# Substitutions in a nanobody against a DUF1825 domain-containing protein

The target is a DUF1825 domain-containing protein from Caudoviricetes.

Target sequence: MSDFFKNEMVRGDIQEMAELQQYCMRAMMTFPALSPEKQYEYFDVLMTLIEKQKIFYTRLTLSDDEEAKEMLKSMRDGALLLGAEPGENLLEMFDDLLTKVEKMRAEAQRRMDA

Starting nanobody, numbered sequentially along the chain: EVQLVESGGGVVQPGGSLRLSCAASGFTLSLLGMYWYRQAAGIERELIATIGAGGNPDYVDSVKGRFTISRDNSENTMYLQMNSLRAEDTGLYYCARGAMNLGIPTYWGQGTLVTVSS

A model of the two together, with the target as the first chain:
């Protein structure tokens, strides 16, 4: 682990995201079988995770660390795979993704009491 | 450069065991979600096990109780212990790394072949 990722503030940010990431991974494994209420919860947690990633992005951009640069590429690739519009600014890509996930959450909410 | 190298595949009889390894380089394995996928001939890759950045494992129902995912952070290596193997477990097994932000696989190994046959 590089010195950047040994930093207590960086590790704290990663720790906060880790529980949300694991929740999202578990939910994705069974997503079609989830109730609308659970799908809503999944999208709510995913939006929270993306918002935390936006903040963590700033710390990565301020670093000359090679592992931090690799993580930035990984964050971009992940956002594209989830359907973000391609762009040069990763913040714009996160905002686009949040908009798309918010629409999915609203759809789940409509199904909860249809 | 990011690399994932699977090993430990082979031929085993039904009921047997294998332990797969995924050696990671170019990144710290414990910072990201890691996955095991498998692919039988003519079928799409299927997710079978995950280990989150926090170290919590999860499994699809078809392997739960038989397979154990783990990692050794000092060796930067992930493992899949496969017990009570069945013919339907035959296939190419891939390790994969998730994106930092979303857990979707963005890097893949080349795969290791597991054959369960009498």
């Amino acid at each position: 682990m590089s010195d950047f990722f040994k930093n207590e503030m960086v590790r704290g940010d990663i720790q906060e995201m880790a529980e949300l990431q694991q929740y999202c991974m578990r939910a994705m494994m069974t997503f079609p079988a989830l109730s609308p209420e659970k799908q809503y919860e999944y999208f709510d947690v995913l939006m929270t995770l993306i918002e935390k990633q936006k903040i963590f992005y700033t710390r990565l951009t301020l670093s000359d660390d090679e592992e931090a640069k690799e993580m930035l590429k990984s964050m971009r690739d992940g956002a594209l795979l989830l359907g973000a519009e391609p762009g040069e600014n990763l913040l714009e890509m996160f905002d686009d993704l949040l908009t798309k996930v918010e629409k999915m959450r609203a759809e789940a909410q409509r199904r909860m009491d249809a | 450069e990011v690399q994932l190298v699977e090993s430990g595949g082979g031929v085993v009889q039904p009921g047997g065991s294998l332990r797969l390894s995924c050696a990671a380089s170019g990144f710290t394995l414990s910072l990201l979600g890691m996955y095991w996928y498998r692919q039988a001939a003519g079928i799409e890759r299927e997710l079978i096990a995950t280990i989150g950045a926090g170290g919590n494992p999860d499994y699809v129902d078809s392997v739960k109780g038989r397979f154990t995912i783990s990692r050794d952070n000092s060796e930067n290596t992930m493992y899949l212990q496969m017990n009570s193997l069945r013919a339907e477990d035959t296939g190419l097994y891939y390790c994969a790394r998730g994106a930092m932000n979303l857990g979707i696989p963005t890097y893949w190994g080349q795969g290791t072949l597991v054959t369960v046959s009498s």

All structures and binding changes described here are computed predictions, not measurements.

## Step 1: Pro57→Thr + Asn101→Ile

The binder's CDR2 Pro57 grazes target Gln22 and Arg26, while CDR3 Asn101 hydrogen-bonds to target Gln53 and Met75. The variant is predicted to engage the target more strongly than the starting design and is carried forward. Ile101 nestles against target Met75, Gly78, Leu82, Met93 and Phe94, whereas Thr57 makes little contact. This hydrophobic pocket probably suits isoleucine better than a polar amide, although neither substitution is tested alone.

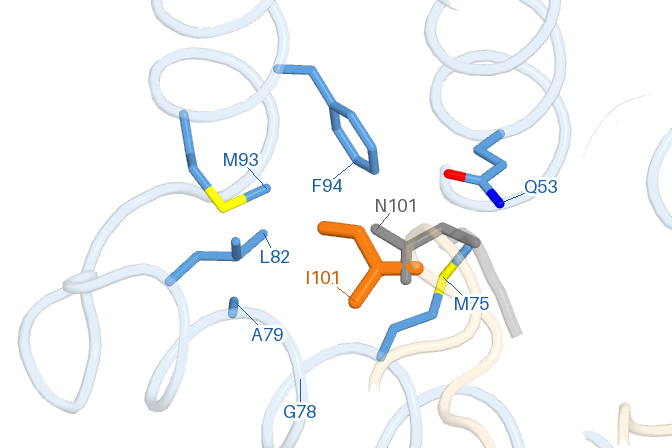
Asn101→Ile (old side chain gray, new orange), with target residues including Gln53, Met75 and Phe94 in blue. Only one of the repeated predictions is pictured each time, with dashes for its possible hydrogen bonds; the description keeps to bonds found in a majority of the models.

## Step 2: Thr28→Val + Ser30→Gly

In CDR1, Thr28 hydrogen-bonds to target Glu67, and Ser30 brushes target Met1. Introduced into the best design so far, the pair produces a predicted loss in binding and is dropped. Neither new residue holds a contact. Valine lacks threonine's hydroxyl, and glycine may loosen the loop.

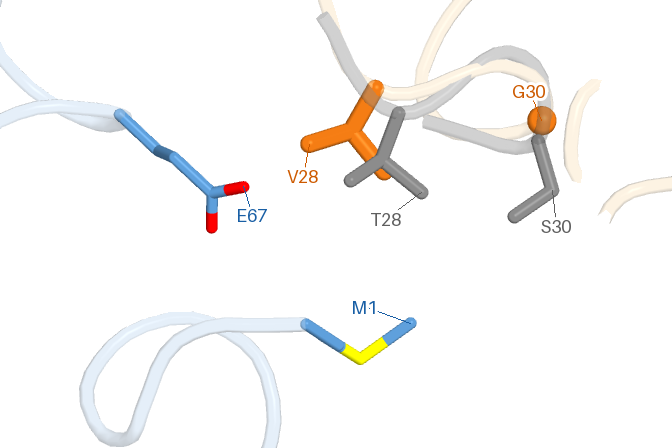
Thr28→Val + Ser30→Gly with target Met1 and Glu67.

## Step 3: Ser30→Leu + Met100→Leu

Binder Ser30 is peripheral, but CDR3 Met100 lies among target Met17, Phe56, Met71 and Met75. The pair seems to diminish predicted affinity sharply and is discarded. The variant cannot be placed reliably on the target, so its contacts are unknown. Branched leucine may fit poorly where flexible methionine sits.

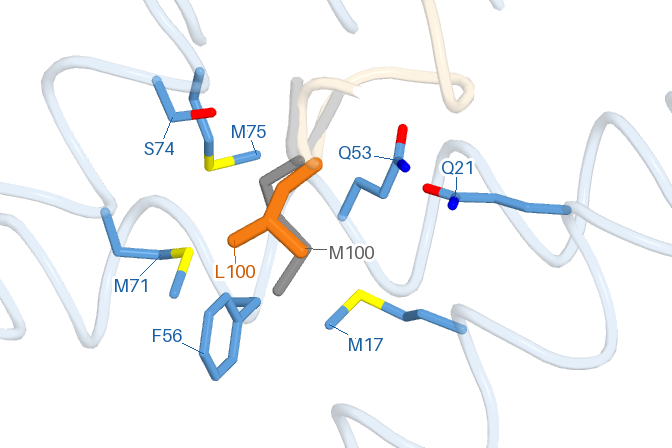
Met100→Leu with target Met17, Phe56, Met71 and Met75.

## Step 4: Ile101→Thr + Pro105→Tyr

In CDR3, Ile101 occupies the hydrophobic pocket and Pro105 skims target Leu81. Predicted binding after these substitutions is greatly reduced, and neither is kept. No dependable bound structure emerges. Threonine may be too small and polar for the pocket, and losing proline could alter the loop's shape.

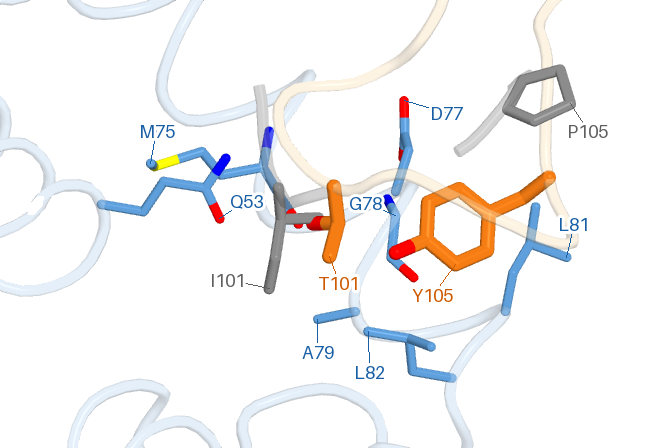
Ile101→Thr + Pro105→Tyr laid onto the earlier design's pose, with target Met75, Leu81 and Leu82.

## Step 5: Asp58→Glu + Pro105→Trp

CDR2 Asp58 forms a salt bridge with target Arg26, and binder Pro105 borders target Leu81. Adding both substitutions is expected to make binding much weaker, so they are rejected. The modelled complex is too uncertain to interpret. Glutamate preserves the charge, leaving its extra length or the replacement of proline by a bulky ring as possible causes.

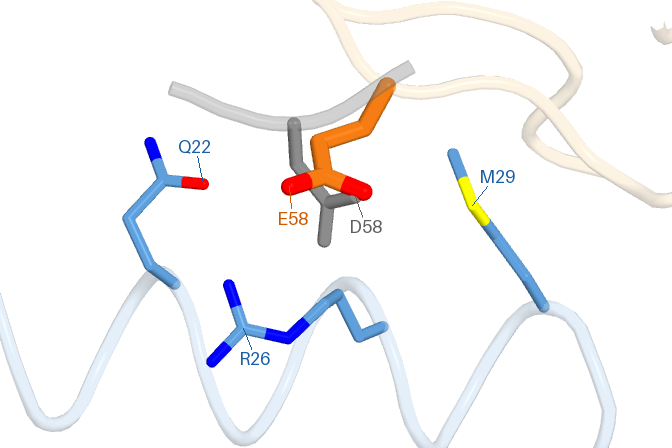
Asp58→Glu with target Gln22, Arg26 and Met29.

## Step 6: Tyr35→Gln + Leu102→Gly

CDR1 Tyr35 rests on target Met25, while CDR3 Leu102 contacts target Leu49 and bonds through its backbone to Gln53. This variant is a weaker predicted binder than the best design so far and is dropped. Gln35 still reaches Met25, but Gly102 makes only glancing contacts, and binder Ile101 loses target Met75 and Met93. Removing leucine plausibly unsettles the loop tip.

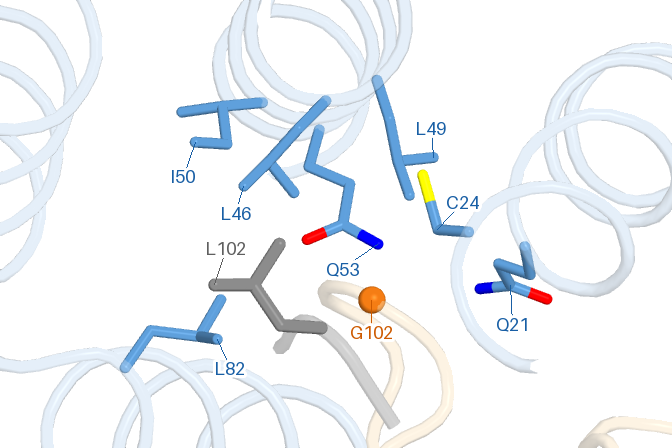
Leu102→Gly with target Leu46, Leu49 and Gln53.

## Step 7: Thr28→Lys + Leu31→Ile

In CDR1, Thr28 bonds to target Glu67, and Leu31 lies against target Phe5, Glu67 and Met71. The variant is modelled to engage the target less strongly and is not retained. Lys28 forms a salt bridge with Glu67, but Ile31 loses leucine's packing, and the bridge from binder Arg97 to target Glu70 disappears. These losses apparently outweigh the new charge pair.

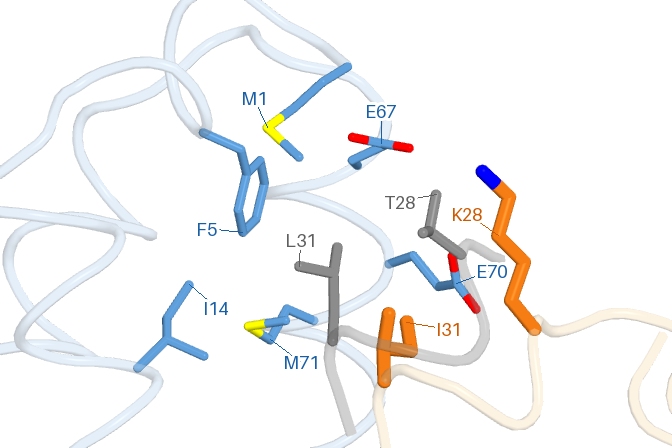
Thr28→Lys + Leu31→Ile with target Phe5, Glu67, Glu70 and Met71.

## Step 8: Thr28→Asn

Binder Thr28 bonds to target Glu67 through both side chain and backbone. Introduced alone, asparagine produces essentially no net change in predicted binding, and threonine stays. Asn28 only brushes target Met1 and Glu67, suggesting that these hydrogen bonds are dispensable and may not explain the losses in steps 2 and 7.

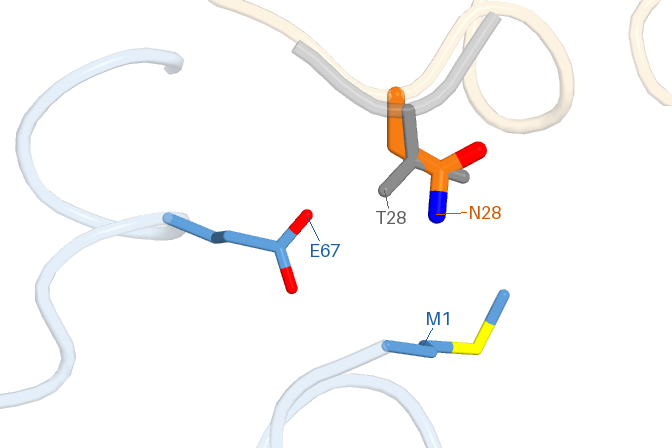
Thr28→Asn with target Met1 and Glu67.

## Step 9: Ile101→Val + Leu102→Tyr

Binder Ile101 fills the pocket, and its neighbor Leu102 touches target Leu49 and Gln53. The pair appears to diminish computed affinity greatly and is discarded. No reliable binding geometry is found. Valine may underfill the pocket, or tyrosine may crowd the adjacent helices.

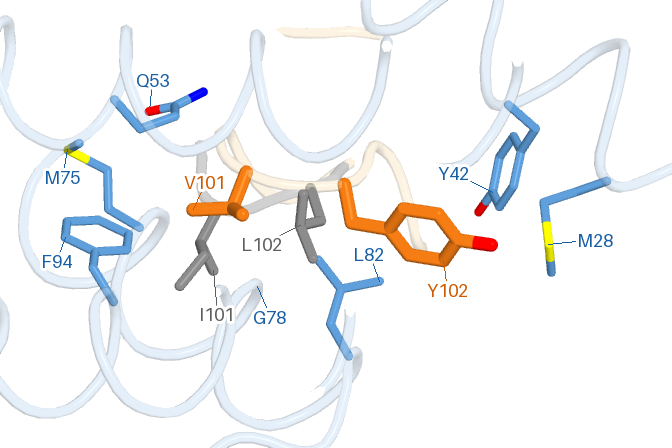
Ile101→Val + Leu102→Tyr with target Met28, Tyr42, Gln53 and Phe94.

## Step 10: Leu32→Tyr

CDR1 Leu32 leans on target Met71. Predicted binding after this substitution is greatly improved, and the variant becomes the best design so far. Tyr32 contacts the same methionine, and hydrogen bonds elsewhere are both gained and lost, so the contacts do not explain the size of the effect. An aromatic face may pack better against the sulfur-containing side chain.

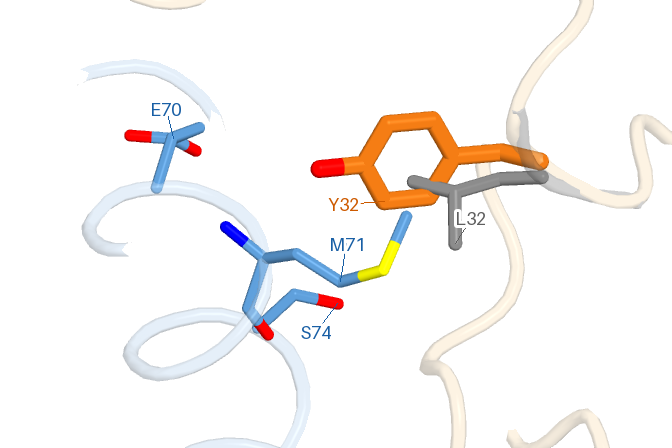
Leu32→Tyr with target Glu70, Met71 and Ser74.

## Step 11: Arg97→Trp

CDR3 Arg97 forms a salt bridge with target Glu70. Placing tryptophan here is expected to make binding far weaker, so arginine stays. Trp97 rests on target Ser74 but cannot pair with the acid, and binder Ile104 loses target Leu81. The missing charge is a likely cause, perhaps compounded by the ring's bulk.

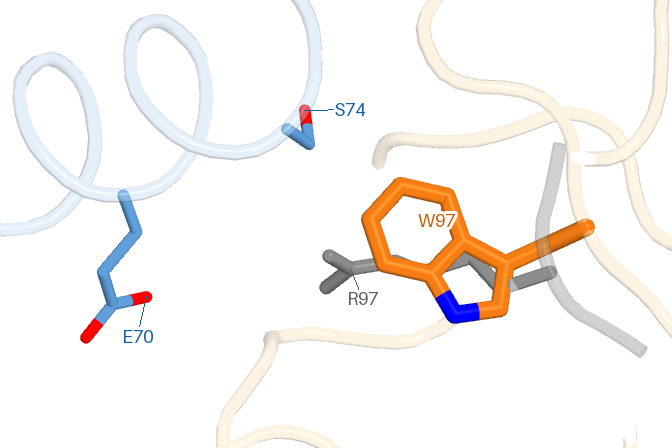
Arg97→Trp with target Glu70 and Ser74.

## Step 12: Phe27→Tyr + Tyr32→Leu

In CDR1, Phe27 has no stable target contact, while Tyr32 covers target Met71. This variant is a much weaker predicted binder than the best design so far and is dropped. Both new residues touch the target only lightly, and binder Arg97 loses its salt bridge. Together with step 10, this points to the removal of Tyr32.

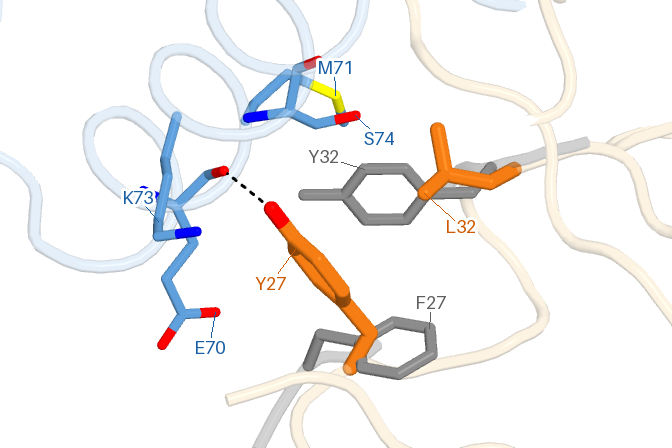
Phe27→Tyr + Tyr32→Leu with target Glu70, Met71 and Ser74.

## Step 13: Asp58→Trp + Ile101→Asn

Binder Asp58 pairs with target Arg26 and hydrogen-bonds to Gln22, while binder Ile101 sits in the pocket. The variant is predicted to engage the target far less strongly and is rejected. Trp58 lies against target Arg26 and Met29 without a salt bridge, and Asn101 reaches only target Gln53 and Met75. Lost charge pairing and lost hydrophobic burial may both contribute.

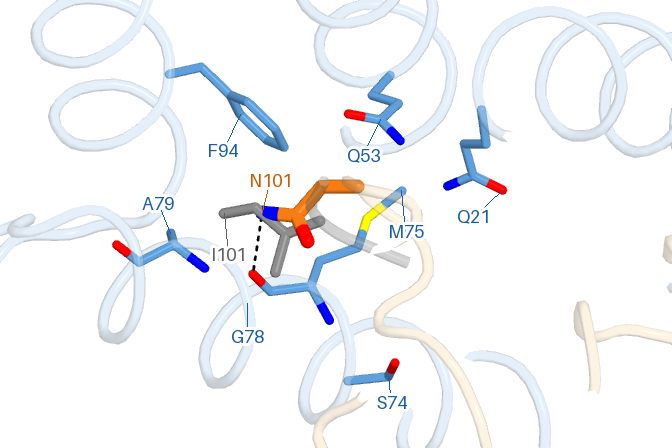
Ile101→Asn with target Gln53, Met75 and Phe94.

## Step 14: Leu31→Asn + Tyr107→Arg

CDR1 Leu31 contacts target Phe5, and CDR3 Tyr107 has no persistent partner. Introduced together, the substitutions produce a predicted gain in binding and are carried forward. Asn31 keeps the Phe5 contact and hydrogen-bonds to target Arg11, as does the backbone of binder Ser30. Arg107 just reaches target Asp77. The new bonds, a favorable charge near that acid, or both could account for the gain.

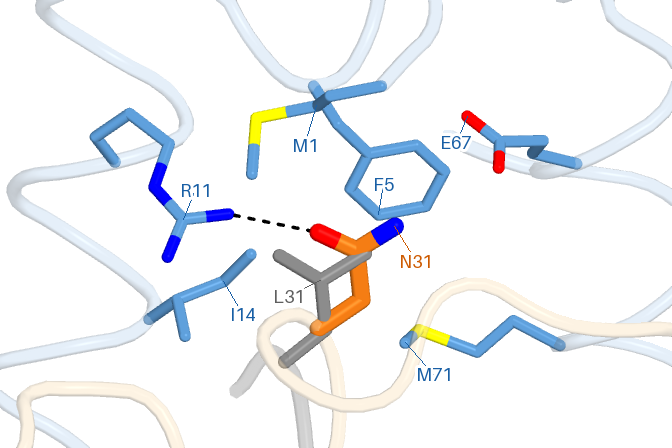
Leu31→Asn with target Phe5, Arg11 and Ile14.

## Step 15: Asn56→His + Thr106→Glu

CDR2 Asn56 hydrogen-bonds to target Ala18 and Gln22, and CDR3 Thr106 touches target Asp77. The pair seems to leave predicted affinity intact and is not adopted. His56 stays against Gln22. Glu106 gains a hydrogen bond to target Ser74, possibly offset by repulsion from Asp77.

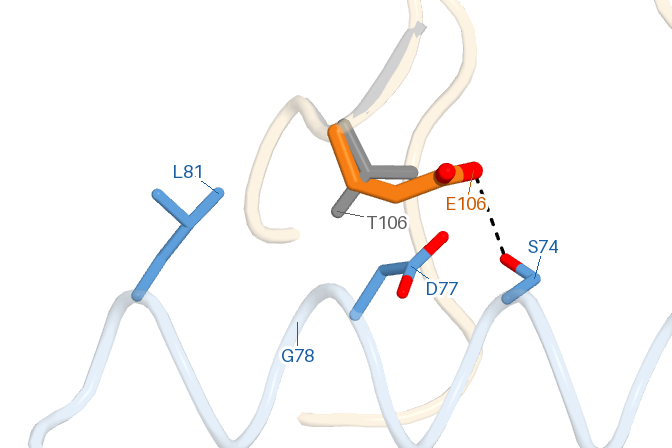
Thr106→Glu with target Ser74 and Asp77.

## Step 16: Ile101→Tyr + Thr106→Leu

Binder Ile101 contacts the pocket around target Met75, Met93 and Phe94, and binder Thr106 adjoins target Asp77. Computed binding after the change is sharply reduced, and the variant is discarded. Tyr101 trades those pocket residues for target Ile50, Gln53 and Leu97, while Leu106 adds target Leu81. Binder Tyr32 and Asn56 lose hydrogen bonds, suggesting that an oversized ring shifts the interface.

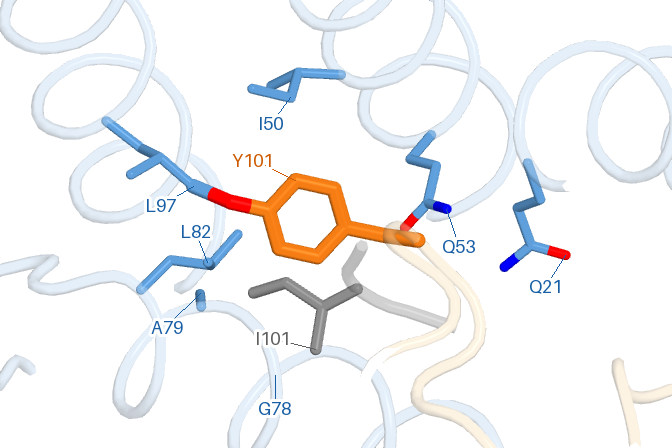
Ile101→Tyr with target Ile50, Gln53, Leu82 and Leu97.

## Step 17: Thr50→Tyr + Ala99→Ser

CDR2 Thr50 grazes target Met25, and CDR3 Ala99 skims target Ser74 and Gly78. Adding both substitutions is expected to make little difference to binding, so neither is kept. Tyr50 meets target Gln21 and Met25 and bonds to the Ala18 backbone, while Ser99 remains marginal. Packing lost at binder positions 56, 100 and 101 may cancel these gains.

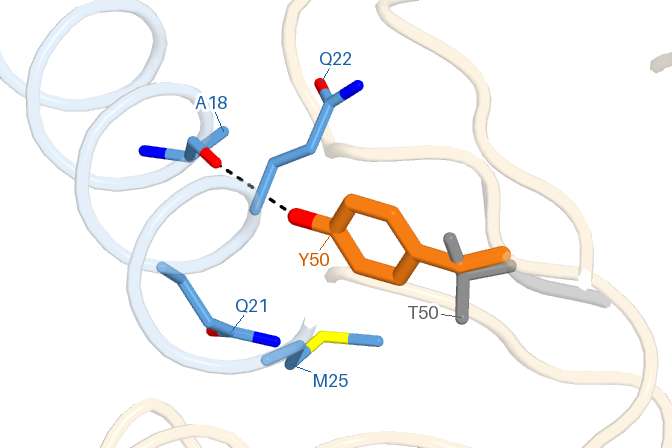
Thr50→Tyr with target Ala18, Gln21 and Met25.

## Step 18: Gly26→Tyr + Ala53→Phe

CDR1 Gly26 lightly touches target Glu70, as CDR2 Ala53 does target Arg11, Ile14 and Ala18. The variant is a weaker predicted binder and is dropped. Tyr26 finds no lasting partner. Phe53 presses against target Arg11, Ile14 and Gln15, and binder Ser30 and Asn31 lose their bonds to Arg11. The phenyl ring may disturb that arginine, though replacing glycine could also strain CDR1.

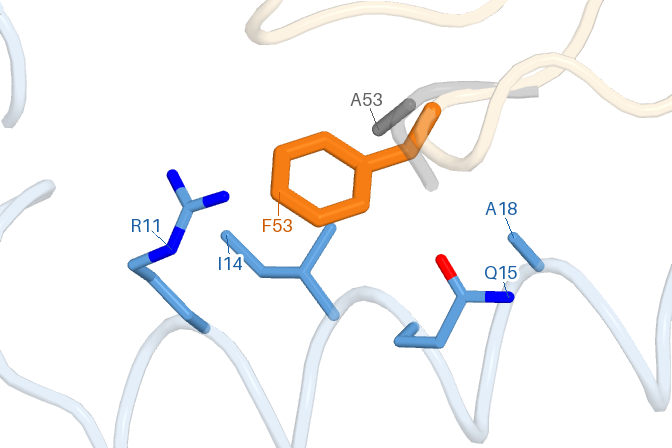
Ala53→Phe with target Arg11, Ile14 and Gln15.

## Step 19: Asn56→Gln + Thr57→Ile

In CDR2, Asn56 bonds to target Ala18 and Gln22, and the Thr57 backbone also bonds to Gln22. The variant is predicted to engage the target about as strongly as the best design so far, which is retained. Gln56 exchanges hydrogen bonds for packing against target Glu19 and Gln22. Ile57 keeps the backbone bond, which probably depends little on the side chain.

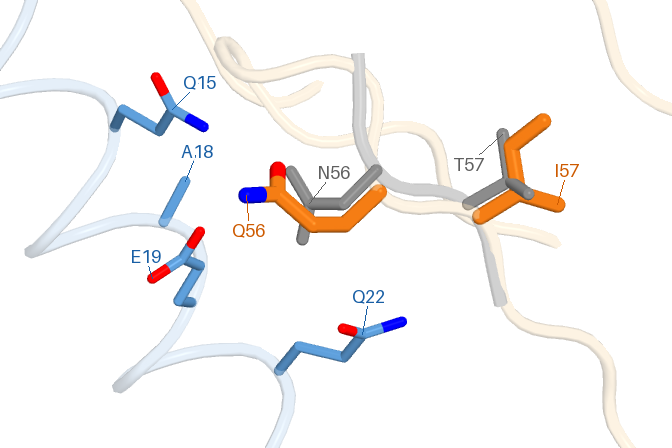
Asn56→Gln + Thr57→Ile with target Ala18, Glu19 and Gln22.

## Final design and target preferences

The best design overall comes from step 14 and carries Leu31→Asn + Leu32→Tyr + Pro57→Thr + Asn101→Ile + Tyr107→Arg. It is predicted to bind far more strongly than the starting nanobody, with a confidently modelled interface.

Final sequence: EVQLVESGGGVVQPGGSLRLSCAASGFTLSNYGMYWYRQAAGIERELIATIGAGGNTDYVDSVKGRFTISRDNSENTMYLQMNSLRAEDTGLYYCARGAMILGIPTRWGQGTLVTVSS

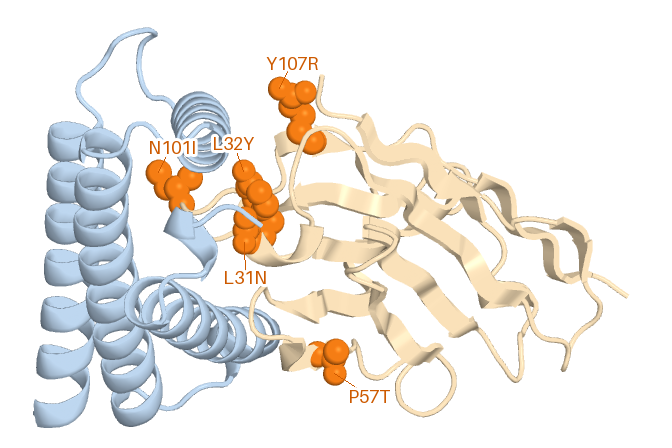
The final complex, with the target pale blue, the binder pale orange and side chains that differ from the start as orange spheres.

The predictions favor a hydrophobic CDR3 tip fitted among the target's helices: methionine at binder position 100, isoleucine at 101 and leucine at 102, though the evidence comes from paired substitutions. Single substitutions support tyrosine at 32 against target Met71 and arginine at 97 opposite target Glu70. With less certainty, the predictions favor aspartate at 58 facing target Arg26, and asparagine at 31 beside target Arg11 together with arginine at 107.

Binder positions 28, 50, 56, 57, 99 and 106 tolerate some variation. The predictions argue against shrinking, enlarging or adding polarity to the CDR3 tip, removing either salt bridge, and placing bulky aromatics at binder Pro105 or at Gly26 and Ala53 together.